The surface that the binder covers here is a mostly helical face of the target, a resolvase/invertase-type recombinase catalytic domain-containing protein from Gammaproteobacteria. Greasy leucines run along this face, with acidic side chains around them. The binder is a nanobody, a single antibody domain that makes contact mainly through three loops, CDR1, CDR2 and CDR3. Every structure and every effect on binding described here is computed, and none has been tested by experiment.

Target sequence: MKYKGYVSSREFGGMSIPVPAQNSCIREYVSQKNGTFILPNLESSFDNCFHQLFEALNVLHEGDMIVMYSLTMLPDGIKLETFIDKCKQKKIGLAFVLENISISKNFSKILDELESYKLSKLELNLDEWKLLVEQYY
Starting binder sequence: EVQLVESGGGLVQAGGSLRLSCAASGSILSRSAMGWYRQAPGKQRVVVASILRSGSTYYSNSVKGRFTISRDNAKNTVYLQMNSLKPEDTAVYYCWLLYLLRYMYWGQGTQVTVSS

Predicted complex (target, then binder):
Amino acid sequence: MKYKGYVSSREFGGMSIPVPAQNSCIREYVSQKNGTFILPNLESSFDNCFHQLFEALNVLHEGDMIVMYSLTMLPDGIKLETFIDKCKQKKIGLAFVLENISISKNFSKILDELESYKLSKLELNLDEWKLLVEQYY
Amino acid sequence: EVQLVESGGGLVQAGGSLRLSCAASGSILSRSAMGWYRQAPGKQRVVVASILRSGSTYYSNSVKGRFTISRDNAKNTVYLQMNSLKPEDTAVYYCWLLYLLRYMYWGQGTQVTVSS
């Protein structure tokens, strides 16, 4: 089973994790699964760019996996839904080291986990969330 | 542009019931998580109940068993059924909606007052 790494220099989930640390974590995860690790290409630092994430789908085959540090590294909005649909179509799984989640079938679980994550952050930061969204829109 | 309009608030005696409604402009509920938060005078805002696009629900401990969140995607409306109301439930209740895991919307709130 091949695991294509995905790493990014941008913040995700309120975290700023150095690319070498992300790479070490995902390599160790794949080693513990006795998988074949495929080195990631570094994602663009431009906001909302997921070119390397989508490119990973082009180099993988049915039964292979994309592995990344956290589910919060995924895009949001239409890009997320497009990415999930392509994973379903190509039967490529997703693994998230921080959350200890590995999905090859029921991709709706990823959407539930992301919604739950966002809602837990909303509960902790409700006033900040409301203020930020009002200013941004 | 999405707008949320709450209704159903008011004055009710302890032990009574109210049903809050939140109507969203646009046909977006099938791709959204939704819910309610409340804020009593001088208190922090707290989340009351949430419903995920999958239908999974979450309730704060203070309302679990008394409040029920539901949605009607065809009417583009989310509901909060509040039973066995207590004076400590007195607050402004705000509907919120998280569309596509990215766009957060909320209403202007509706007052719920529970008298003893």

Residues are numbered sequentially along each chain. On the target, Leu111 to Asp127 supply most of the site, joined by Asp76, Gly77, Ile78 and Glu81. In the starting model, the binder's Arg53 (CDR2) forms salt bridges with the target's Glu81 and Glu115, and its Arg102 (CDR3) forms one with Asp76. Between these charged anchors, the binder's Leu52, Leu100 and Leu101 pack against the target. This starting design is the first baseline; each candidate below edits the current baseline, which changes only when a candidate beats it.

The first candidate carries Leu52Ile in CDR2 and Arg102His in CDR3. It ranks far lower than the baseline, which stays. Before the edits, Leu52 packs on the target's Asp112, while Arg102 packs on Asp76 and Gly77 and forms a salt bridge with Asp76. Afterwards the model finds no reliable placement, so no new contacts can be read. Histidine is usually a weaker positive partner than arginine, which may contribute.

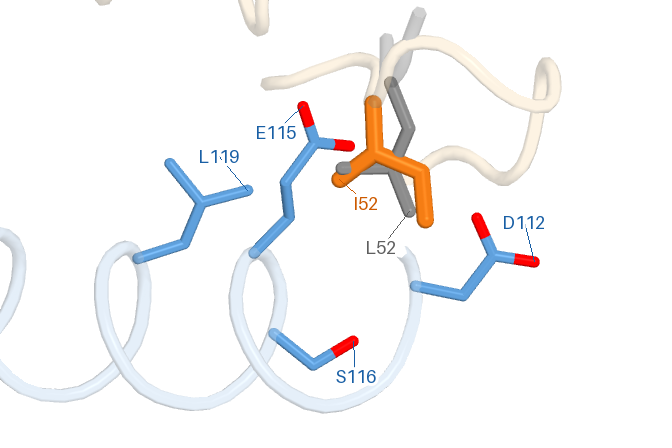
Close-up of Leu52Ile, with the old side chain in gray, the new one in orange, and the target's Asp112, Glu115, Ser116 and Leu119 in blue. Each close-up shows one of several predicted models, with close polar atoms joined by dashes; only those that persist from model to model count as bonds in the text.

Next come Arg31Lys in CDR1 and Tyr58His in CDR2. This candidate comes out ahead in the prediction, so both edits are carried forward. Arg31 had a salt bridge with the target's Glu81; Lys31 only grazes that residue. Tyr58 made slight contact with Glu123, and His58 makes no lasting one. The contacts do not explain the gain, and the two edits cannot be separated.

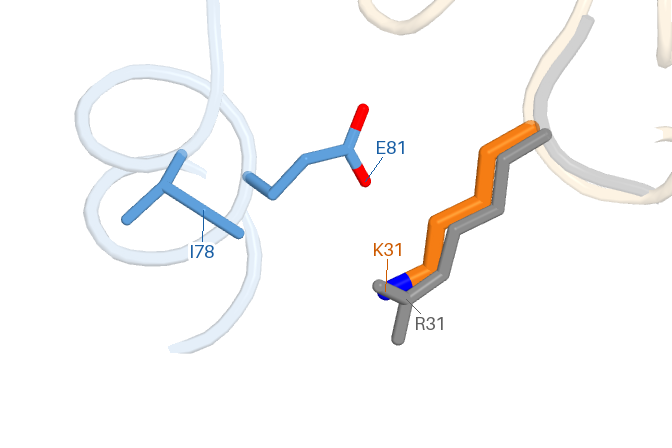
Close-up of Arg31Lys beside the target's Ile78 and Glu81.

Another candidate combines Ala33Ile in CDR1 with Ser56Thr in CDR2. It is disfavored by the calculation, and the baseline holds. Ile33 keeps the packing of Ala33 on the target's Glu115 and adds Leu119, which Ser50 now reaches too. Leu52, however, loses its packing on Asp112. The bulkier isoleucine may disturb a snug fit.

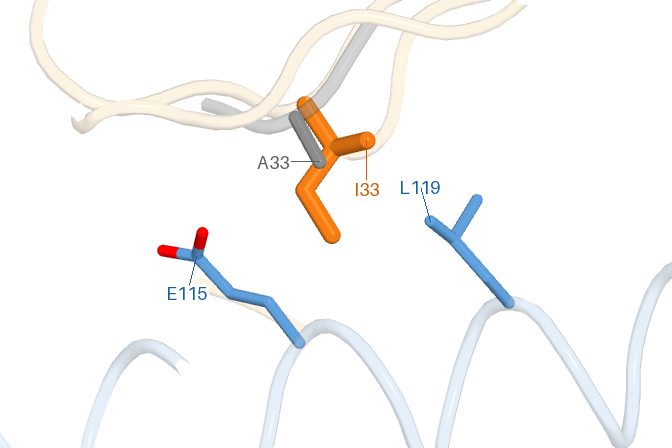
Close-up of Ala33Ile beside the target's Glu115 and Leu119.

Ala33Asn returns to the same CDR1 position, paired with Leu100Ser in CDR3. The pair is predicted to bind much more weakly, and neither edit is kept. In the baseline, Leu100 packs on the target's Gly77, Ile78 and Glu81 and shares a backbone-to-backbone hydrogen bond with Gly77. The candidate yields no trustworthy pose. Serine is small and polar, so it probably cannot replace leucine's greasy packing.

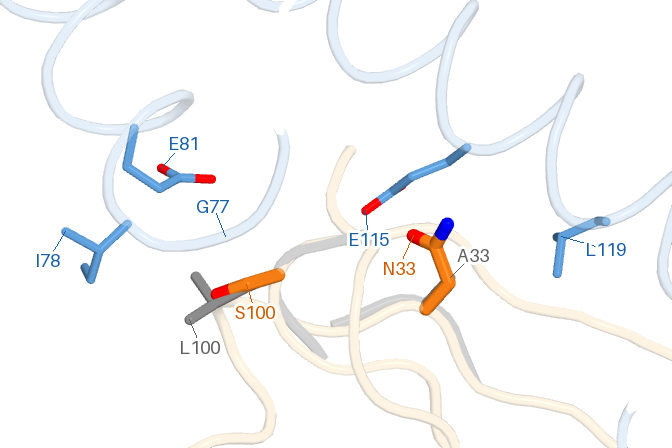
Close-up of Leu100Ser and Ala33Asn, laid onto the earlier design's pose, with the target's Gly77, Ile78, Glu81, Glu115 and Leu119.

The following candidate changes CDR2 twice, with Leu52Pro and Ser54Thr. By the score it is inferior, and heavily so; the baseline is unchanged. Leu52 had packed on the target's Asp112, and Ser54 had hydrogen-bonded to the same residue. The model no longer settles on a binding position. Proline's rigid ring may not suit this loop, though the threonine could also play a part.

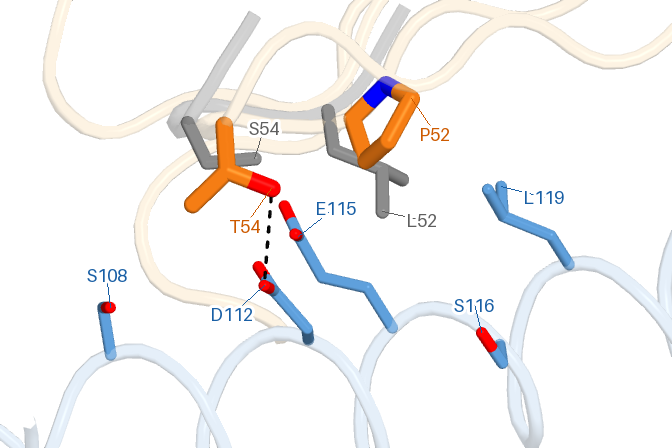
Close-up of Leu52Pro and Ser54Thr near the target's Ser108, Asp112, Glu115, Ser116 and Leu119.

Leu98Pro and Arg102Trp, both in CDR3, make up the next candidate. It falls far behind in the prediction, leaving the baseline in place. Leu98 had packed on the target's Lys118, and Arg102 had held Asp76 by charge. No dependable pose remains to show what replaces them. Tryptophan is large but uncharged, so it cannot restore the salt bridge.

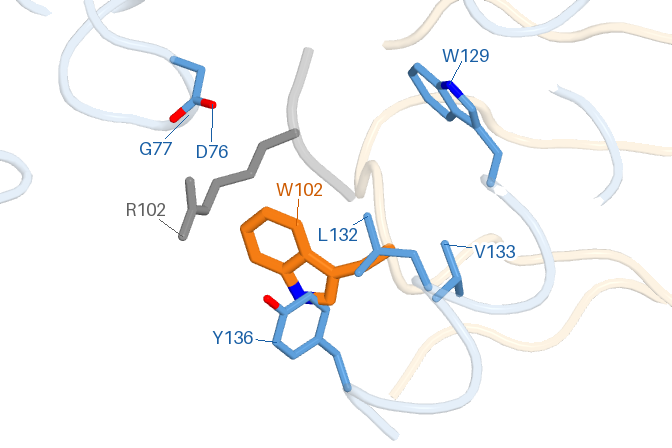
Close-up of Arg102Trp, laid onto the earlier design's pose, with the target's Asp76, Gly77, Trp129, Leu132, Val133 and Tyr136.

Two more CDR3 edits follow: Trp96Met and Met104Tyr. Here the calculation favors the candidate, and both edits join the baseline. Trp96 had packed on the target's Leu119 and Leu122, which Met96 touches only lightly. Met104 had packed on Leu122, Trp129 and Val133; Tyr104 keeps Leu122 alone. Trp106 also loses its packing on Trp129 and Lys130. Fewer contacts accompany a better rank, so the contact list does not account for the result.

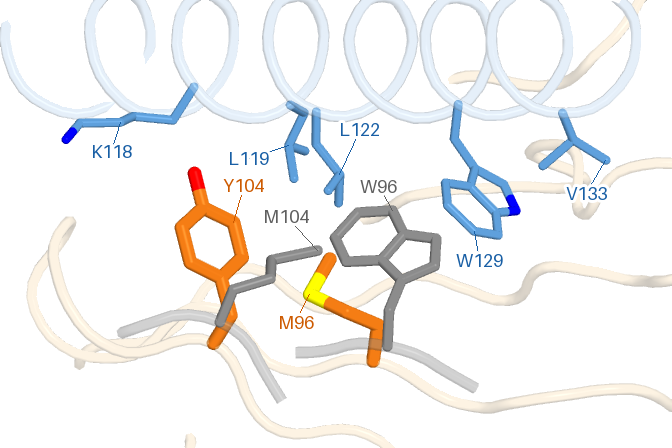
Close-up of Met104Tyr and Trp96Met near the target's Lys118, Leu119, Leu122, Trp129 and Val133.

Ser32Ile in CDR1 is then joined by Leu52Pro in CDR2. This candidate ranks much lower, and the baseline remains. Ser32 had made only slight contact with the target's Glu115, whereas Leu52 now packs on both Asp112 and Glu115. Once more the model gives no convincing pose. Losing leucine's side chain at position 52 may matter, but isoleucine at 32 is a second possible cause.

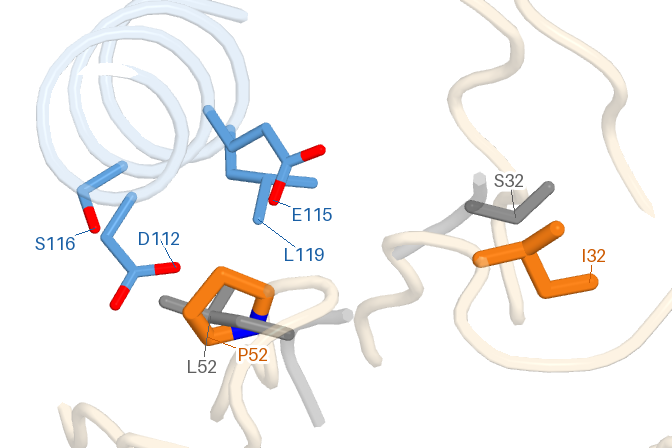
Close-up of Leu52Pro and Ser32Ile near the target's Asp112, Glu115, Ser116 and Leu119.

The next candidate has Ser32Ala in CDR1 and Tyr104Glu in CDR3. Much weaker binding is predicted, so the baseline stands. Ala32 still grazes the target's Glu115, and Glu104 still packs on Leu122. Elsewhere, Tyr37 gains a hydrogen bond to the backbone of Leu119, the backbone of Val47 gains one to Glu123, and Met96 packs on Leu119. A charged group is a poor match for Leu122, which may outweigh these gains.

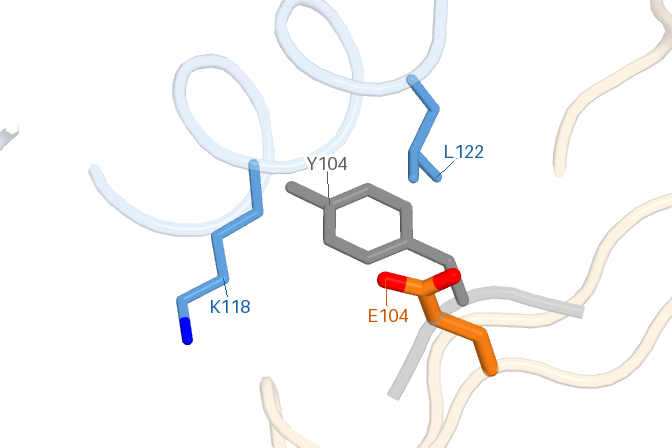
Close-up of Tyr104Glu beside the target's Lys118 and Leu122.

Leu52Arg in CDR2 and Leu101Phe in CDR3 come together next. The candidate is inferior by the score, again by a wide margin, and is dropped. Arg52 keeps the target's Asp112 and Glu115 and adds packing and a hydrogen bond at Ser116. Phe101 still packs on Leu114 and Glu115 and also reaches Leu80 and Leu111. Meanwhile, Arg53 loses its salt bridge with Glu115 and its packing on Leu111. That lost charge pairing may cost more than the new packing returns.

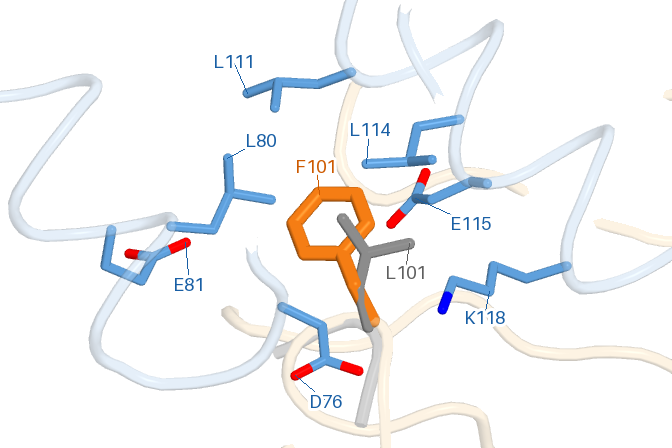
Close-up of Leu101Phe near the target's Asp76, Leu80, Glu81, Leu111, Leu114, Glu115 and Lys118.

Leu101Phe appears again, now with Tyr104Pro, also in CDR3. The prediction places this candidate far behind the baseline, which is retained. Phe101 packs on the target's Leu80, Leu111, Leu114 and Glu115, but the backbone hydrogen bond from position 101 to Lys118 is gone. Pro104 still packs on Leu122. The whole pose shifts, and Arg53 again loses its salt bridge with Glu115. The larger phenylalanine may crowd this region, although the proline could contribute as well.

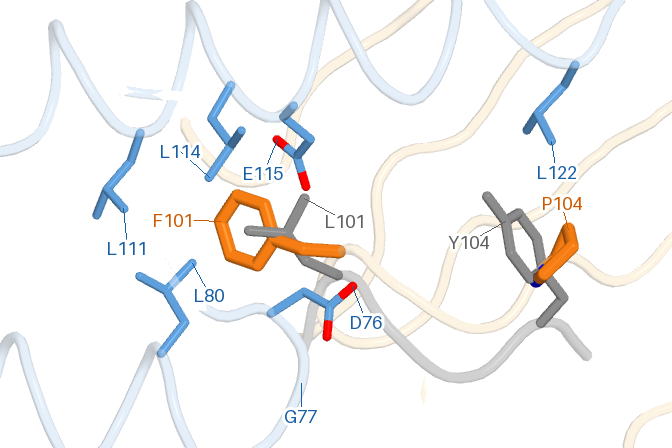
Close-up of Leu101Phe and Tyr104Pro near the target's Asp76, Gly77, Leu80, Leu111, Leu114, Glu115 and Leu122.

Ser56Thr in CDR2 returns alongside Leu100Phe in CDR3. It is strongly disfavored by the calculation, and the baseline does not change. Phe100 keeps every listed contact of Leu100 with the target's Gly77, Ile78 and Glu81, and Lys31 even gains a salt bridge with Glu81. Arg53 loses its packing on Leu111 and Glu115. These modest differences do not explain so large a drop.

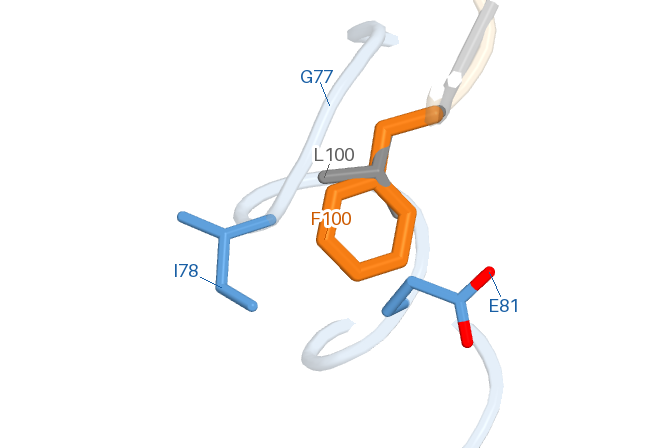
Close-up of Leu100Phe beside the target's Gly77, Ile78 and Glu81.

Neighboring CDR3 positions change in the next candidate, through Leu101Asn and Arg102Gly. It ranks far lower, and neither edit is carried forward. Leu101 had packed on the target's Leu114 and Glu115, with a backbone hydrogen bond to Lys118, while Arg102 had paired with Asp76. The model offers no firm pose for the replacements. Glycine has no side chain to offer Asp76, and asparagine is a polar substitute beside Leu114.

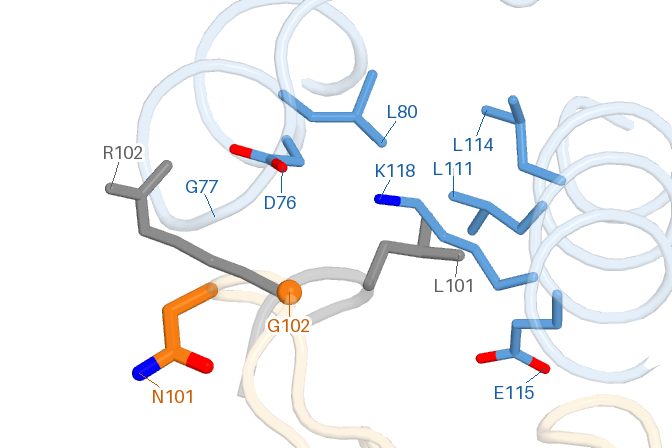
Close-up of Leu101Asn and Arg102Gly, laid onto the earlier design's pose, with the target's Asp76, Gly77, Leu80, Leu111, Leu114, Glu115 and Lys118.

Met96Trp restores the original tryptophan in CDR3 and comes with Arg102Lys. The candidate is predicted to bind more weakly, so Met96 and Arg102 stay. Trp96 packs on the target's Leu119 and Trp129. Lys102 still packs on Asp76 and Gly77, but without the salt bridge. The pose shifts as well, and Arg45 gains a salt bridge with Asp127. Losing the Asp76 pairing may hurt, but the tryptophan is an equally open explanation.

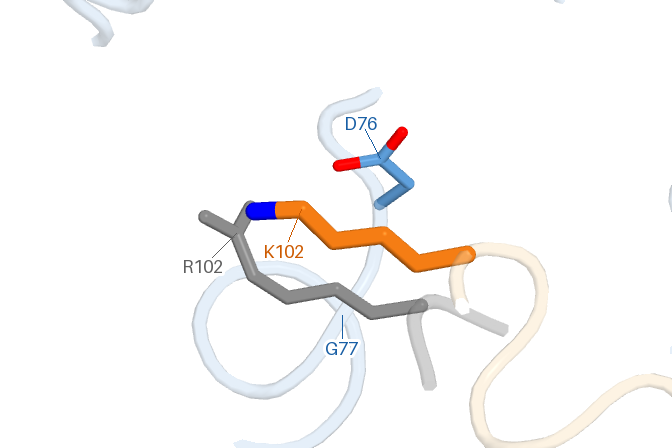
Close-up of Arg102Lys beside the target's Asp76 and Gly77.

The next candidate adds two aromatic side chains, through Ser32Tyr in CDR1 and Met96Phe in CDR3. It comes out far behind in the prediction, and the baseline is kept. Ser32 had grazed the target's Glu115, and Met96 had lightly touched Leu119 and Leu122. With no stable pose, the new contacts are unknown. Added bulk at either position may be hard to accommodate.

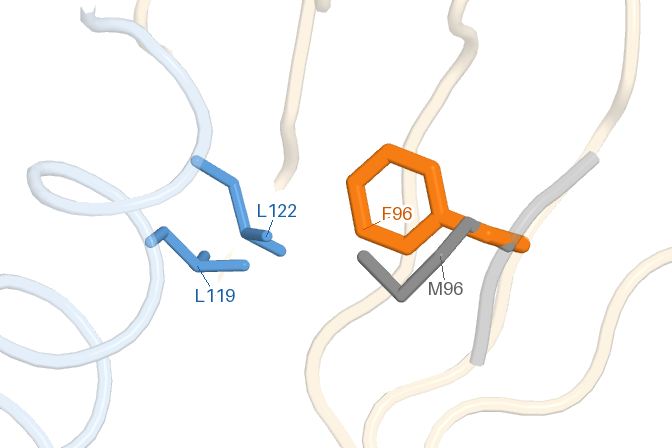
Close-up of Met96Phe beside the target's Leu119 and Leu122.

Finally, Ala33Arg in CDR1 is combined with Ser54Arg in CDR2. Much weaker binding is predicted here too, and the baseline stands. Ala33 had packed on the target's Glu115, and Ser54 had hydrogen-bonded to Asp112. The model cannot place the candidate with confidence. Arginine's charge could suit these acidic residues, so its length may be the problem where small side chains fit.

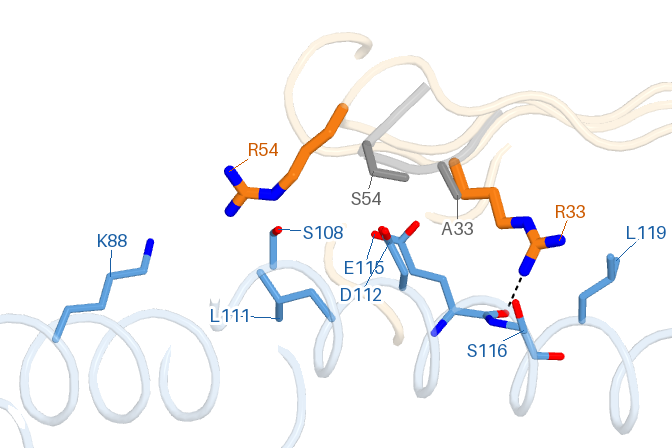
Close-up of Ala33Arg and Ser54Arg near the target's Lys88, Ser108, Leu111, Asp112, Glu115, Ser116 and Leu119.

The best design therefore carries Arg31Lys, Tyr58His, Trp96Met and Met104Tyr. It ranks far above the starting design, with moderate confidence in its modeled interface.

Final binder sequence: EVQLVESGGGLVQAGGSLRLSCAASGSILSKSAMGWYRQAPGKQRVVVASILRSGSTHYSNSVKGRFTISRDNAKNTVYLQMNSLKPEDTAVYYCMLLYLLRYYYWGQGTQVTVSS

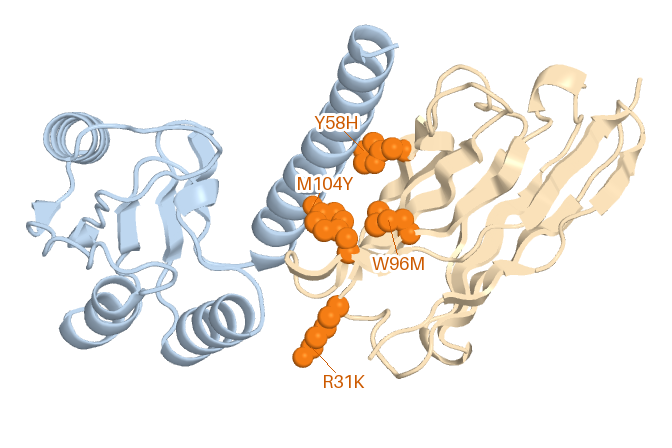
The whole final complex, with the target in pale blue, the binder in pale orange, and the side chains that differ from the start as orange spheres.

What does this target want from a binder? The predictions favor positive charge facing its acidic residues: Arg53 for Glu81 and Glu115, and Arg102 for Asp76. Arg53 was never edited, so its value is inferred from its contacts. At 102, histidine, tryptophan, glycine and even lysine all appear in losing pairs.

The predictions also favor leucine at 52, 100 and 101. Every replacement tried there loses, whether polar, rigid or larger, though always beside a second edit. Small residues look best at 33 and 54: Ala33 sits against Glu115, and Ser54 hydrogen-bonds to Asp112. Near Leu122, tyrosine at 104 belongs to a winning pair, while glutamate and proline appear in losing ones. Methionine at 96 shares that win, and both aromatic replacements for it fall in losing pairs.

The advice, then, is to keep the charged anchors, preserve the leucines between them, and avoid bulk where the fit is tight. Extra contacts alone are a poor guide, since some candidates gain them and still rank lower. Because edits were always made in pairs, these remain leanings for single positions, not proofs.